Antibody variants against a Dps-family protein

The target is a DNA-binding ferritin-like protein (Dps family) from Nesterenkonia: MVERKKWFEWLIGSLEQKRQYKQQQARVKQLPASYRQAQEAIQRYLLHRGGISNGEELLQMLEDLTELMERAAADGTSVAEVFGEDPVDFAEEFLANYTDSQWINKEKDRLKKSIDEAVRIENQGNTS

The starting antibody Fv, numbered sequentially along each chain, is: VH: EVQLVESGGGLIQPGGSLRLSCAASGFLVAFRVMSWVRQAPGKGLEWVSVIKFADITYYADSVKGRFTISRDNSKNTLYLQMSSLRAEDTAVYYCARTRYGAFAYWGQGTMVTVSS VL: DIQMTQSPFTLSASVGDRVTITCRASQSIYKNLNWYQQKPGKAPKLLIYAASNLYSGVPSRFSGSESGTDFTLTISSLQPEDFATYYCQQDYSSPWTFGQGTKVEIK

Predicted starting complex, target first:
């Protein structure tokens, strides 16, 4: 089976961006076990949730998340205290700095508008 | 149990400065999105300012350049530094924490009166 | 800025009445509309988030719905404790804006 490239790896194009990403991954691996588990889980959610459109935004988001978890570990703030009882709500509030929460609905609207236009063109072309 | 307690309100003359505090318990302000919302006497609600992750801040146009939101994570406290105060800044000031995009948690408010 | 227009400004009703409050957004905000209740001298209290989701601890007589940019808060059978001012608020884009409020008064 051919390994499928993850969608977000497409956003990381320059050698400097790739270096930054590898450095960020190395920092996550150095977190204490519970923090590392939590970081990897929320990072997976954020990357798969969608709406991030370029490598600079992606890397800034990962940097900010890693700094937040490193601070929590250094201060002795537990994973439970960081995320509270609703980690999805936490993740969505975090992600809002980097993406439009309505990106999929905007794409749906774009599609509908484009098809309405295509139908209008077709109706004009049917005048013989 | 989530609690928010505002303080630091009072009577002040136009052009003056005042710092509001919001002491939080039951959660850590460092790991949440926090806002100030105000209500002039007999009027509706107006969002004033937000502090987000990575200390990114936004302000309503009516206060931009005059108000500064900040937090002291060691004291678990949110602040609003107000300067160049005007009569139209007279209001009850609430601190609020969002959940599901909505203002789910509110303090009881602190009154700021700006008059000569 | 997204303007939120509430109607009516004041509503007189009796205990047991079905009460409907409307809020119109000046543009599409999808389901990014929240409803709050405020009693005199008290902080607002969240009732409905994301247009139709009942917040924890809120009685089931409260409901929210939407059609396009028109949003509705409904109280199916008004209770004495429901006499208050109600606000809608959009969380779609900054600045977050509120409607002017609807005061529900005893008839």
């Amino acid at each position: 089976m051919v390994e499928r490239k993850k969608w977000f790896e497409w956003l990381i194009g320059s050698l400097e961006q790739k270096r930054q990403y590898k450095q960020q991954q190395a920092r996550v691996k150095q977190l204490p076990a519970s923090y590392r588990q939590a970081q990897e889980a929320i990072q997976r959610y954020l990357l798969h949730r969608g709406g991030i459109s370029n490598g600079e935004e992606l890397l800034q988001m990962l940097e900010d998340l890693t700094e937040l978890m490193e601070r929590a570990a250094a201060d002795g703030t537990s994973v439970a205290e960081v995320f509270g009882e609703d980690p999805v709500d936490f993740a969505e509030e975090f992600l809002a700095n980097y993406t439009d929460s309505q990106w999929i609905n905007k794409e749906k609207d774009r599609l509908k508008k484009s098809i309405d236009e295509a139908v209008r063109i077709e109706n004009q072309g049917n005048t013989s | 149990e989530v609690q928010l307690v505002e303080s630091g309100g009072g009577l002040i003359q136009p052009g003056g400065s005042l710092r509001l505090s919001c002491a939080a318990s039951g959660f850590l302000v460092a790991f949440r999105v926090m806002s100030w919302v105000r209500q002039a006497p007999g009027k509706g609600l107006e969002w004033v300012s937000v502090i987000k992750f990575a200390d990114i801040t936004y302000y309503a146009d009516s206060v931009k350049g005059r108000f500064t939101i900040s937090r002291d994570n060691s004291k678990n406290t949110l602040y609003l530094q107000m300067s160049s105060l005007r009569a139209e800044d007279t209001a009850v000031y609430y601190c609020a924490r969002t959940r599901y995009g909505a203002f789910a948690y509110w303090g009881q408010g602190t009154m700021v009166t700006v008059s000569s | 800025d997204i303007q939120m227009t509430q109607s009516p400004f004041t509503l007189s009703a009796s205990v047991g009445d079905r009460v409907t409050i409307t809020c119109r957004a000046s543009q599409s905000i999808y389901k990014n509309l929240n409803w709050y209740q405020q009693k005199p001298g008290k902080a607002p209290k969240l009732l409905i988030y994301a247009a139709s989701n009942l917040y924890s601890g809120v009685p089931s007589r409260f409901s929210g719905s939407e059609s396009g940019t028109d949003f509705t808060l409904t109280i199916s059978s008004l209770q004495p404790e429901d006499f208050a001012t109600y606000y809608c608020q959009q969380d779609y884009s900054s600045p977050w804006t509120f409607g002017q409020g609807t005061k529900v008064e005893i008839k």

All structures and binding outcomes here are in silico predictions, and none has been measured.

1. Q: What does light-chain Asn32Tyr, in CDR-L1, do to the starting design?
A: Predicted binding is reduced, so the start remains the working design. Asn32 only grazes target Gln102, whereas tyrosine packs against it and hydrogen-bonds to target Asn105. However, light-chain Tyr30 loses its packing on Gln102, and light-chain Tyr92 loses its hydrogen bond to target Lys106. The large ring may gain its contacts at its neighbors' expense.

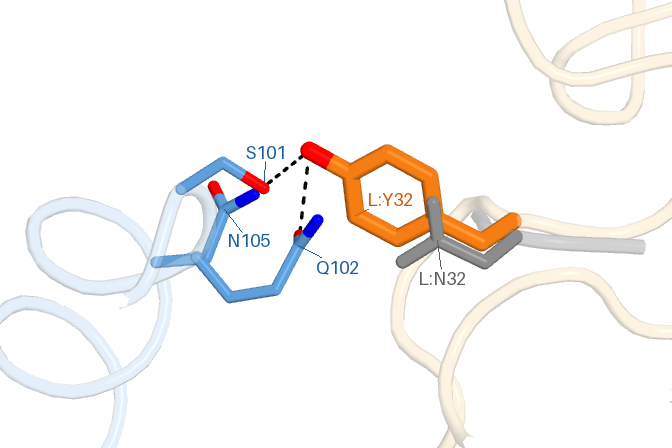
Light-chain Asn32Tyr with target Ser101, Gln102 and Asn105, showing the old side chain in gray, the new one in orange and the target's residues in blue. The close-ups each come from a single predicted structure, whose polar contacts are dashed; the description keeps to bonds found in a majority of the models.

2. Q: How does heavy-chain Leu28Pro, in CDR-H1, fare?
A: It outperforms the start in silico and becomes the working design. Proline packs against target Thr77 and Glu81, just as leucine does. Nearby, heavy-chain Arg32 adds a hydrogen bond to the backbone of target Glu81, while heavy-chain Thr98 trades its hydrogen bond to target Glu93 for packing. Proline restricts backbone motion, so it may hold the loop in a shape that suits this patch.

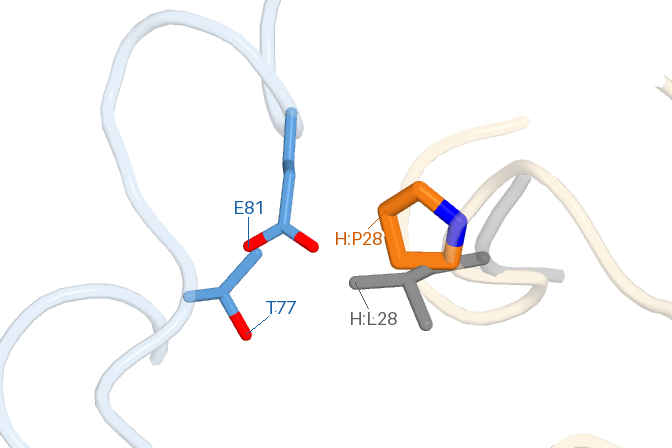
Heavy-chain Leu28Pro with target Thr77 and Glu81.

3. Q: What happens with heavy-chain Arg99Gln, in CDR-H3?
A: Predicted binding is essentially unchanged, and the swap is not kept. Arg99 forms a salt bridge with target Glu85 in the starting design, but in the working design it only skims target Glu85, Asp86, Asp89 and Glu93. Glutamine lightly touches the last two. Even beside so many acidic residues, a loosely engaged positive charge seems to contribute little.

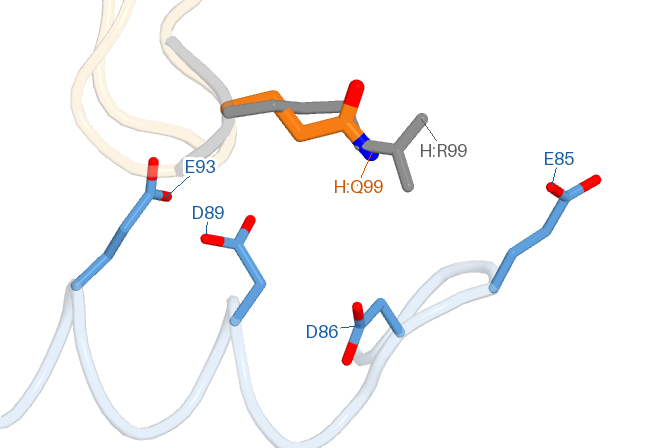
Heavy-chain Arg99Gln with target Glu85, Asp86, Asp89 and Glu93.

4. Q: What is the effect of light-chain Asn32Ser?
A: Computed binding holds about level, and the working design stays. The small serine turns a glancing contact with target Gln102 into a hydrogen bond, but light-chain Tyr30 loses its hydrogen bond to target Asp109. The gain and the loss may roughly cancel.

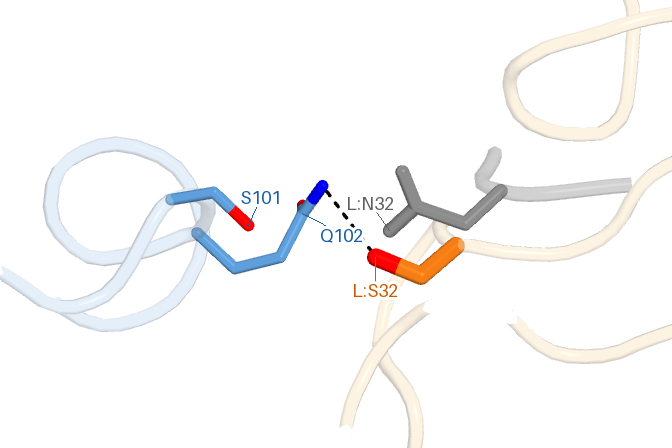
Light-chain Asn32Ser with target Ser101 and Gln102.

5. Q: How do heavy-chain Val33Ile, Ala54Gly and Thr98Ser fare together with light-chain Asn32Asp?
A: Predicted binding is much weaker, and the swaps are dropped. Ile33 packs on target Glu93 as valine does, but Gly54 gives up alanine's packing on target Asp64, and Ser98 gives up threonine's on Glu93. Light-chain Asp32 makes no lasting contact. In CDR-H2, heavy-chain Phe53 and Ile56 also lose their hold on target Asn97. Trimming side chains may loosen the fit, though no single swap can be blamed.

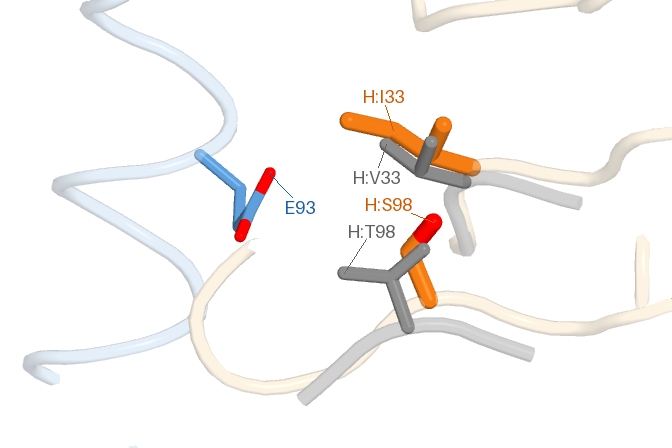
Heavy-chain Val33Ile and Thr98Ser with target Glu93.

6. Q: What follows from combining heavy-chain Phe31Leu, Ala54Asn, Arg99Ile and Tyr100Ile?
A: The predicted effect is strongly negative, so the working design stands. This variant cannot be placed reliably on the target, leaving its contacts unknown. In the working design, Phe31 packs against target Leu68, Ala72, Thr77 and Val82, Ala54 rests on target Asp64, and Tyr100 hydrogen-bonds to target Asp86 and Asp89. Losing both aromatic rings is a plausible cause, but the four swaps cannot be separated.

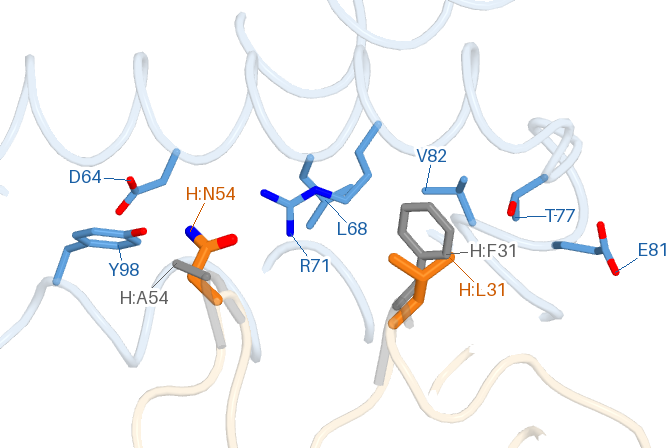
Heavy-chain Phe31Leu and Ala54Asn with target Asp64, Leu68, Arg71, Thr77, Glu81, Val82 and Tyr98.

7. Q: What does heavy-chain Tyr100Gly, in CDR-H3, do on its own?
A: Computed binding goes down sharply, and tyrosine is retained. Tyr100 hydrogen-bonds to target Asp86, packs on target Asp89 and bonds to that residue through its own backbone. Glycine keeps none of this and merely brushes target Ala96 and Asn97. Heavy-chain Phe53 and Ile56 lose their contacts with Asn97, and heavy-chain Arg71 ends up near the like-charged target Arg71. The tyrosine appears to anchor more than its own loop, and glycine's flexibility may add to the cost.

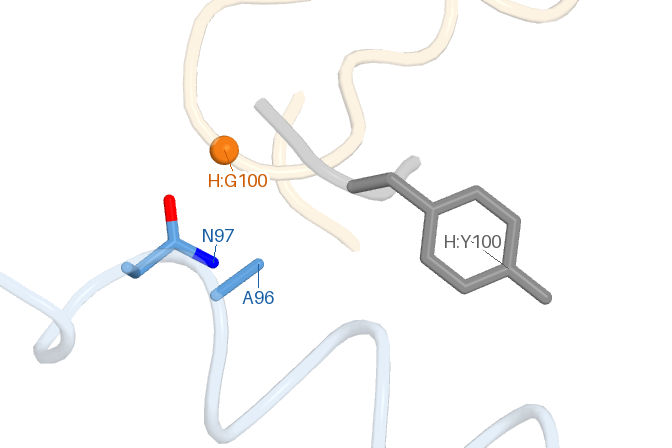
Heavy-chain Tyr100Gly with target Ala96 and Asn97, with the old binder laid onto the new pose.

8. Q: How do heavy-chain Ala30Ile, Arg99Gln and Gly101Phe fare together with light-chain Asn32Gly?
A: Predicted binding is improved, and all four swaps enter the working design. Gly101 scarcely reaches target Asp89, whereas Phe101 packs against target Glu92, Glu93, Ala96 and Ser101 and makes a backbone hydrogen bond to Glu93. Ile30 packs on target Arg71, where alanine has no steady contact. Gln99 and light-chain Gly32 remain marginal. New hydrogen bonds also link heavy-chain Asn73 to target Asp75, the heavy-chain Tyr100 backbone to Glu93, and the light-chain Lys31 backbone to target Gln102, although heavy-chain Val33 and light-chain Tyr30 give up contacts. Arg99Gln is neutral alone, and the larger hydrophobic side chains may help by covering unused surface, including the nonpolar stems of charged residues. Neither is tested by itself.

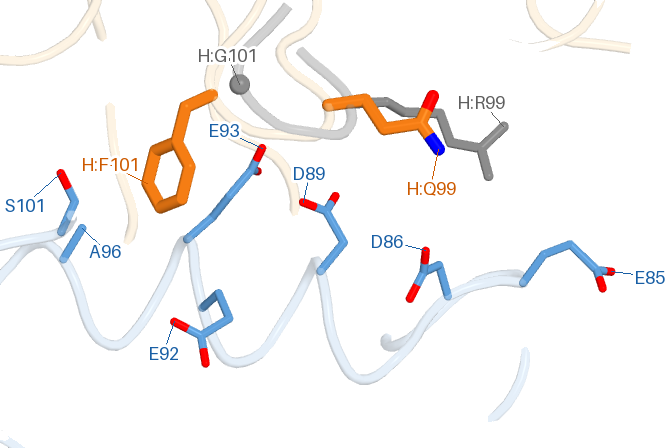
Heavy-chain Gly101Phe and Arg99Gln with target Glu85, Asp86, Asp89, Glu92, Glu93, Ala96 and Ser101.

9. Q: What does heavy-chain Thr98Ser, in CDR-H3, do by itself?
A: Predicted binding stays about the same, and the swap is not adopted. Without threonine's methyl group, packing on target Glu93 fades to a light touch. That contact seems dispensable here, which hints that other swaps drive the loss in design 5, although the background differs.

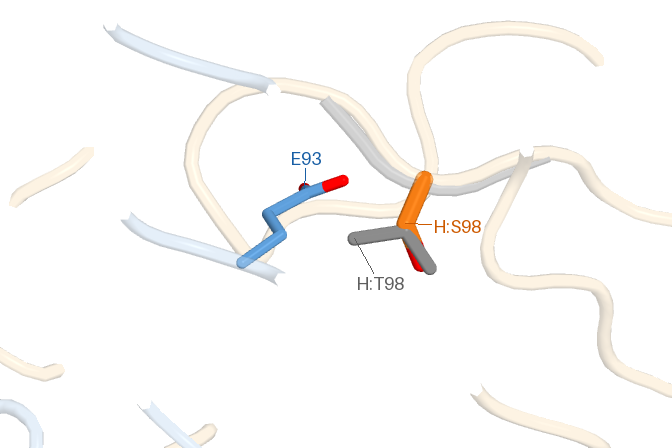
Heavy-chain Thr98Ser with target Glu93.

10. Q: What comes of heavy-chain Phe53Trp and Tyr100Trp with light-chain Tyr30Phe and Asp91Ser?
A: This design underperforms by a wide margin in silico and is set aside. Trp53 still packs on target Leu68, Phe90, Glu93 and Phe94 but lacks phenylalanine's backbone hydrogen bond to target Asn97. Trp100 keeps tyrosine's hydrogen bonds and extends its packing to target Asp86, Val88 and Glu92. In the light chain, Phe30 packs as tyrosine does, Ser91 loses a faint contact with target Gln102, and Tyr92 lets go of target Asp100. The bulkier rings may strain the fit, but the contacts do not fully explain so large a drop.

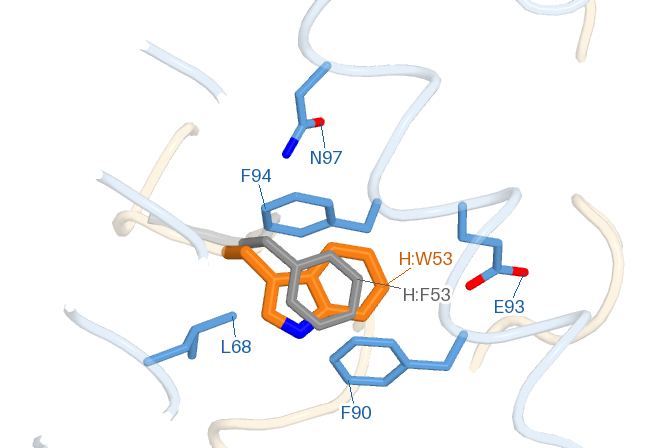
Heavy-chain Phe53Trp with target Leu68, Phe90, Glu93, Phe94 and Asn97.

11. Q: How do heavy-chain Ile30Ala, Arg32Thr and Tyr100Leu fare with light-chain Tyr92Phe?
A: Computed binding falls steeply, and none of the swaps is kept. No trustworthy binding geometry emerges, so only the old contacts offer clues. Ile30 packs on target Arg71, Arg32 hydrogen-bonds to the backbone of target Glu81 and Val82, Tyr100 to target Asp86, and light-chain Tyr92 to target Asp100. Leucine and phenylalanine have no hydroxyl, and threonine lacks arginine's reach, so several attachments may fail at once.

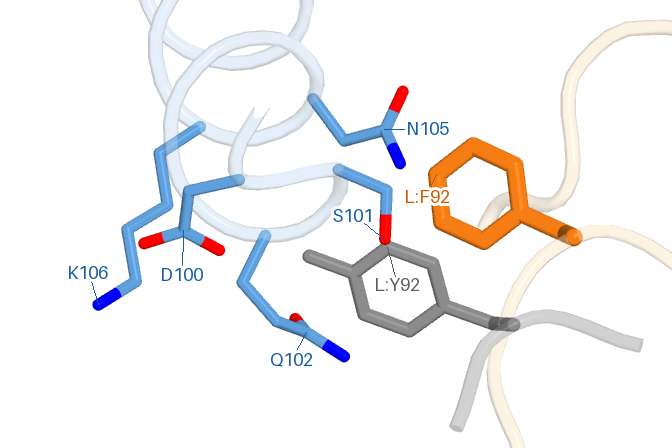
Light-chain Tyr92Phe with target Asp100, Ser101, Gln102, Asn105 and Lys106.

12. Q: What is the effect of light-chain Lys31Asn, in CDR-L1?
A: The predicted effect is neutral, so lysine stays. Lys31 hydrogen-bonds to target Gln102 through its backbone and packs on target Asn105. Asparagine also bonds to Gln102 but loses the packing, while light-chain Tyr92 exchanges its contacts with target Asp100 for packing on target Lys106. This polar patch seems to accept more than one arrangement.

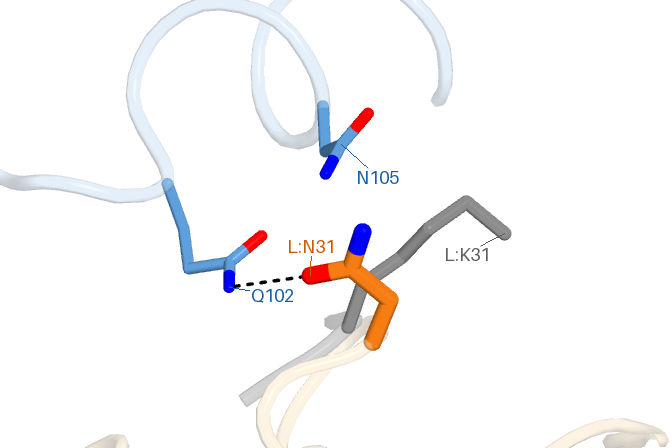
Light-chain Lys31Asn with target Gln102 and Asn105.

13. Q: What happens with heavy-chain Pro28Tyr, Phe31Pro and Arg32Ser plus light-chain Ile29Val?
A: Predicted binding is greatly reduced, and the working design is kept. The antibody shifts on the target. Tyr28 moves onto target Leu68, Thr77 and Val82, which Phe31 previously covers. Pro31 lands on target Leu68, Phe90 and Phe94, and heavy-chain Phe53 loses its packing on Phe90, Glu93 and Phe94. Ser32 bonds to target Glu93 in place of arginine's bonds to the Glu81 and Val82 backbone, and light-chain Val29 loses a slight contact with target Gln102. The rebuilt CDR-H1 probably fits the hydrophobic surface less well, though the swaps are not isolated.

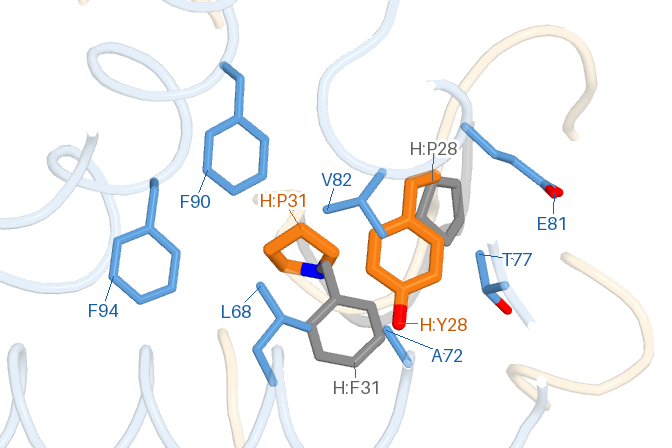
Heavy-chain Phe31Pro and Pro28Tyr with target Leu68, Ala72, Thr77, Glu81, Val82, Phe90 and Phe94, with the old binder laid onto the new pose.

14. Q: How does heavy-chain Ile56Leu, in CDR-H2, fare?
A: Computed binding shows little change, and isoleucine is retained. Ile56 packs on target Asn97, while the differently branched leucine only grazes it. Close packing at this spot appears to matter little.

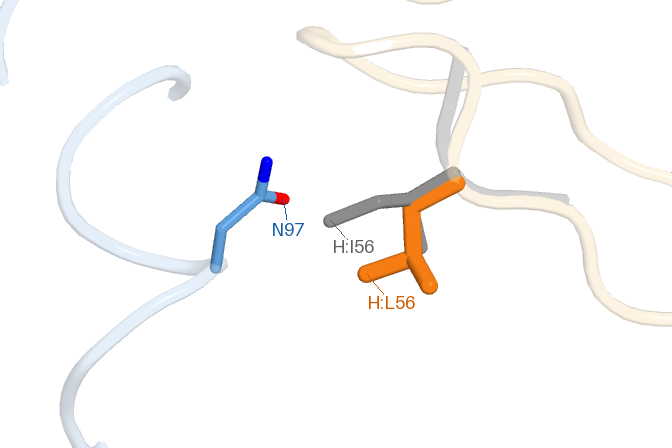
Heavy-chain Ile56Leu with target Asn97.

The best overall is design 8, which carries heavy-chain Leu28Pro, Ala30Ile, Arg99Gln and Gly101Phe and light-chain Asn32Gly. Its predicted binding is far stronger than the start's, and its interface is modelled with confidence. Its sequence is: VH: EVQLVESGGGLIQPGGSLRLSCAASGFPVIFRVMSWVRQAPGKGLEWVSVIKFADITYYADSVKGRFTISRDNSKNTLYLQMSSLRAEDTAVYYCARTQYFAFAYWGQGTMVTVSS VL: DIQMTQSPFTLSASVGDRVTITCRASQSIYKGLNWYQQKPGKAPKLLIYAASNLYSGVPSRFSGSESGTDFTLTISSLQPEDFATYYCQQDYSSPWTFGQGTKVEIK

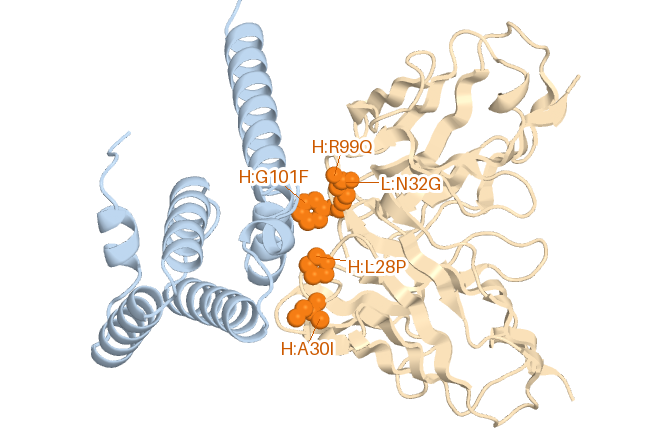
The whole final complex, with the target in pale blue, the binder in pale orange and the side chains that differ from the start as orange spheres.

For this target, the predictions favor aromatic packing supported by hydrogen bonds. In the heavy chain, Phe31 and Phe53 cover the hydrophobic surface around target Leu68, Val82, Phe90 and Phe94, and Arg32 reaches the backbone of target Glu81 and Val82. Tyr100, whose importance has the most direct evidence, holds target Asp86 and Asp89. Proline is favored at heavy-chain position 28, as are Ile30 against target Arg71 and Phe101 against target Glu92, Glu93 and Ala96, though those two are supported only as part of a group. In the light chain, Tyr30, Lys31 and Tyr92 meet the polar stretch from target Asp100 to Lys106, and a small residue suits position 32.

Modest swaps are tolerated at heavy-chain positions 56, 98 and 99 and light-chain position 31. The predictions argue against tyrosine at light-chain position 32, glycine at heavy-chain position 100, and combinations that replace heavy-chain Phe31, Arg32, Phe53 or Tyr100, even with larger rings.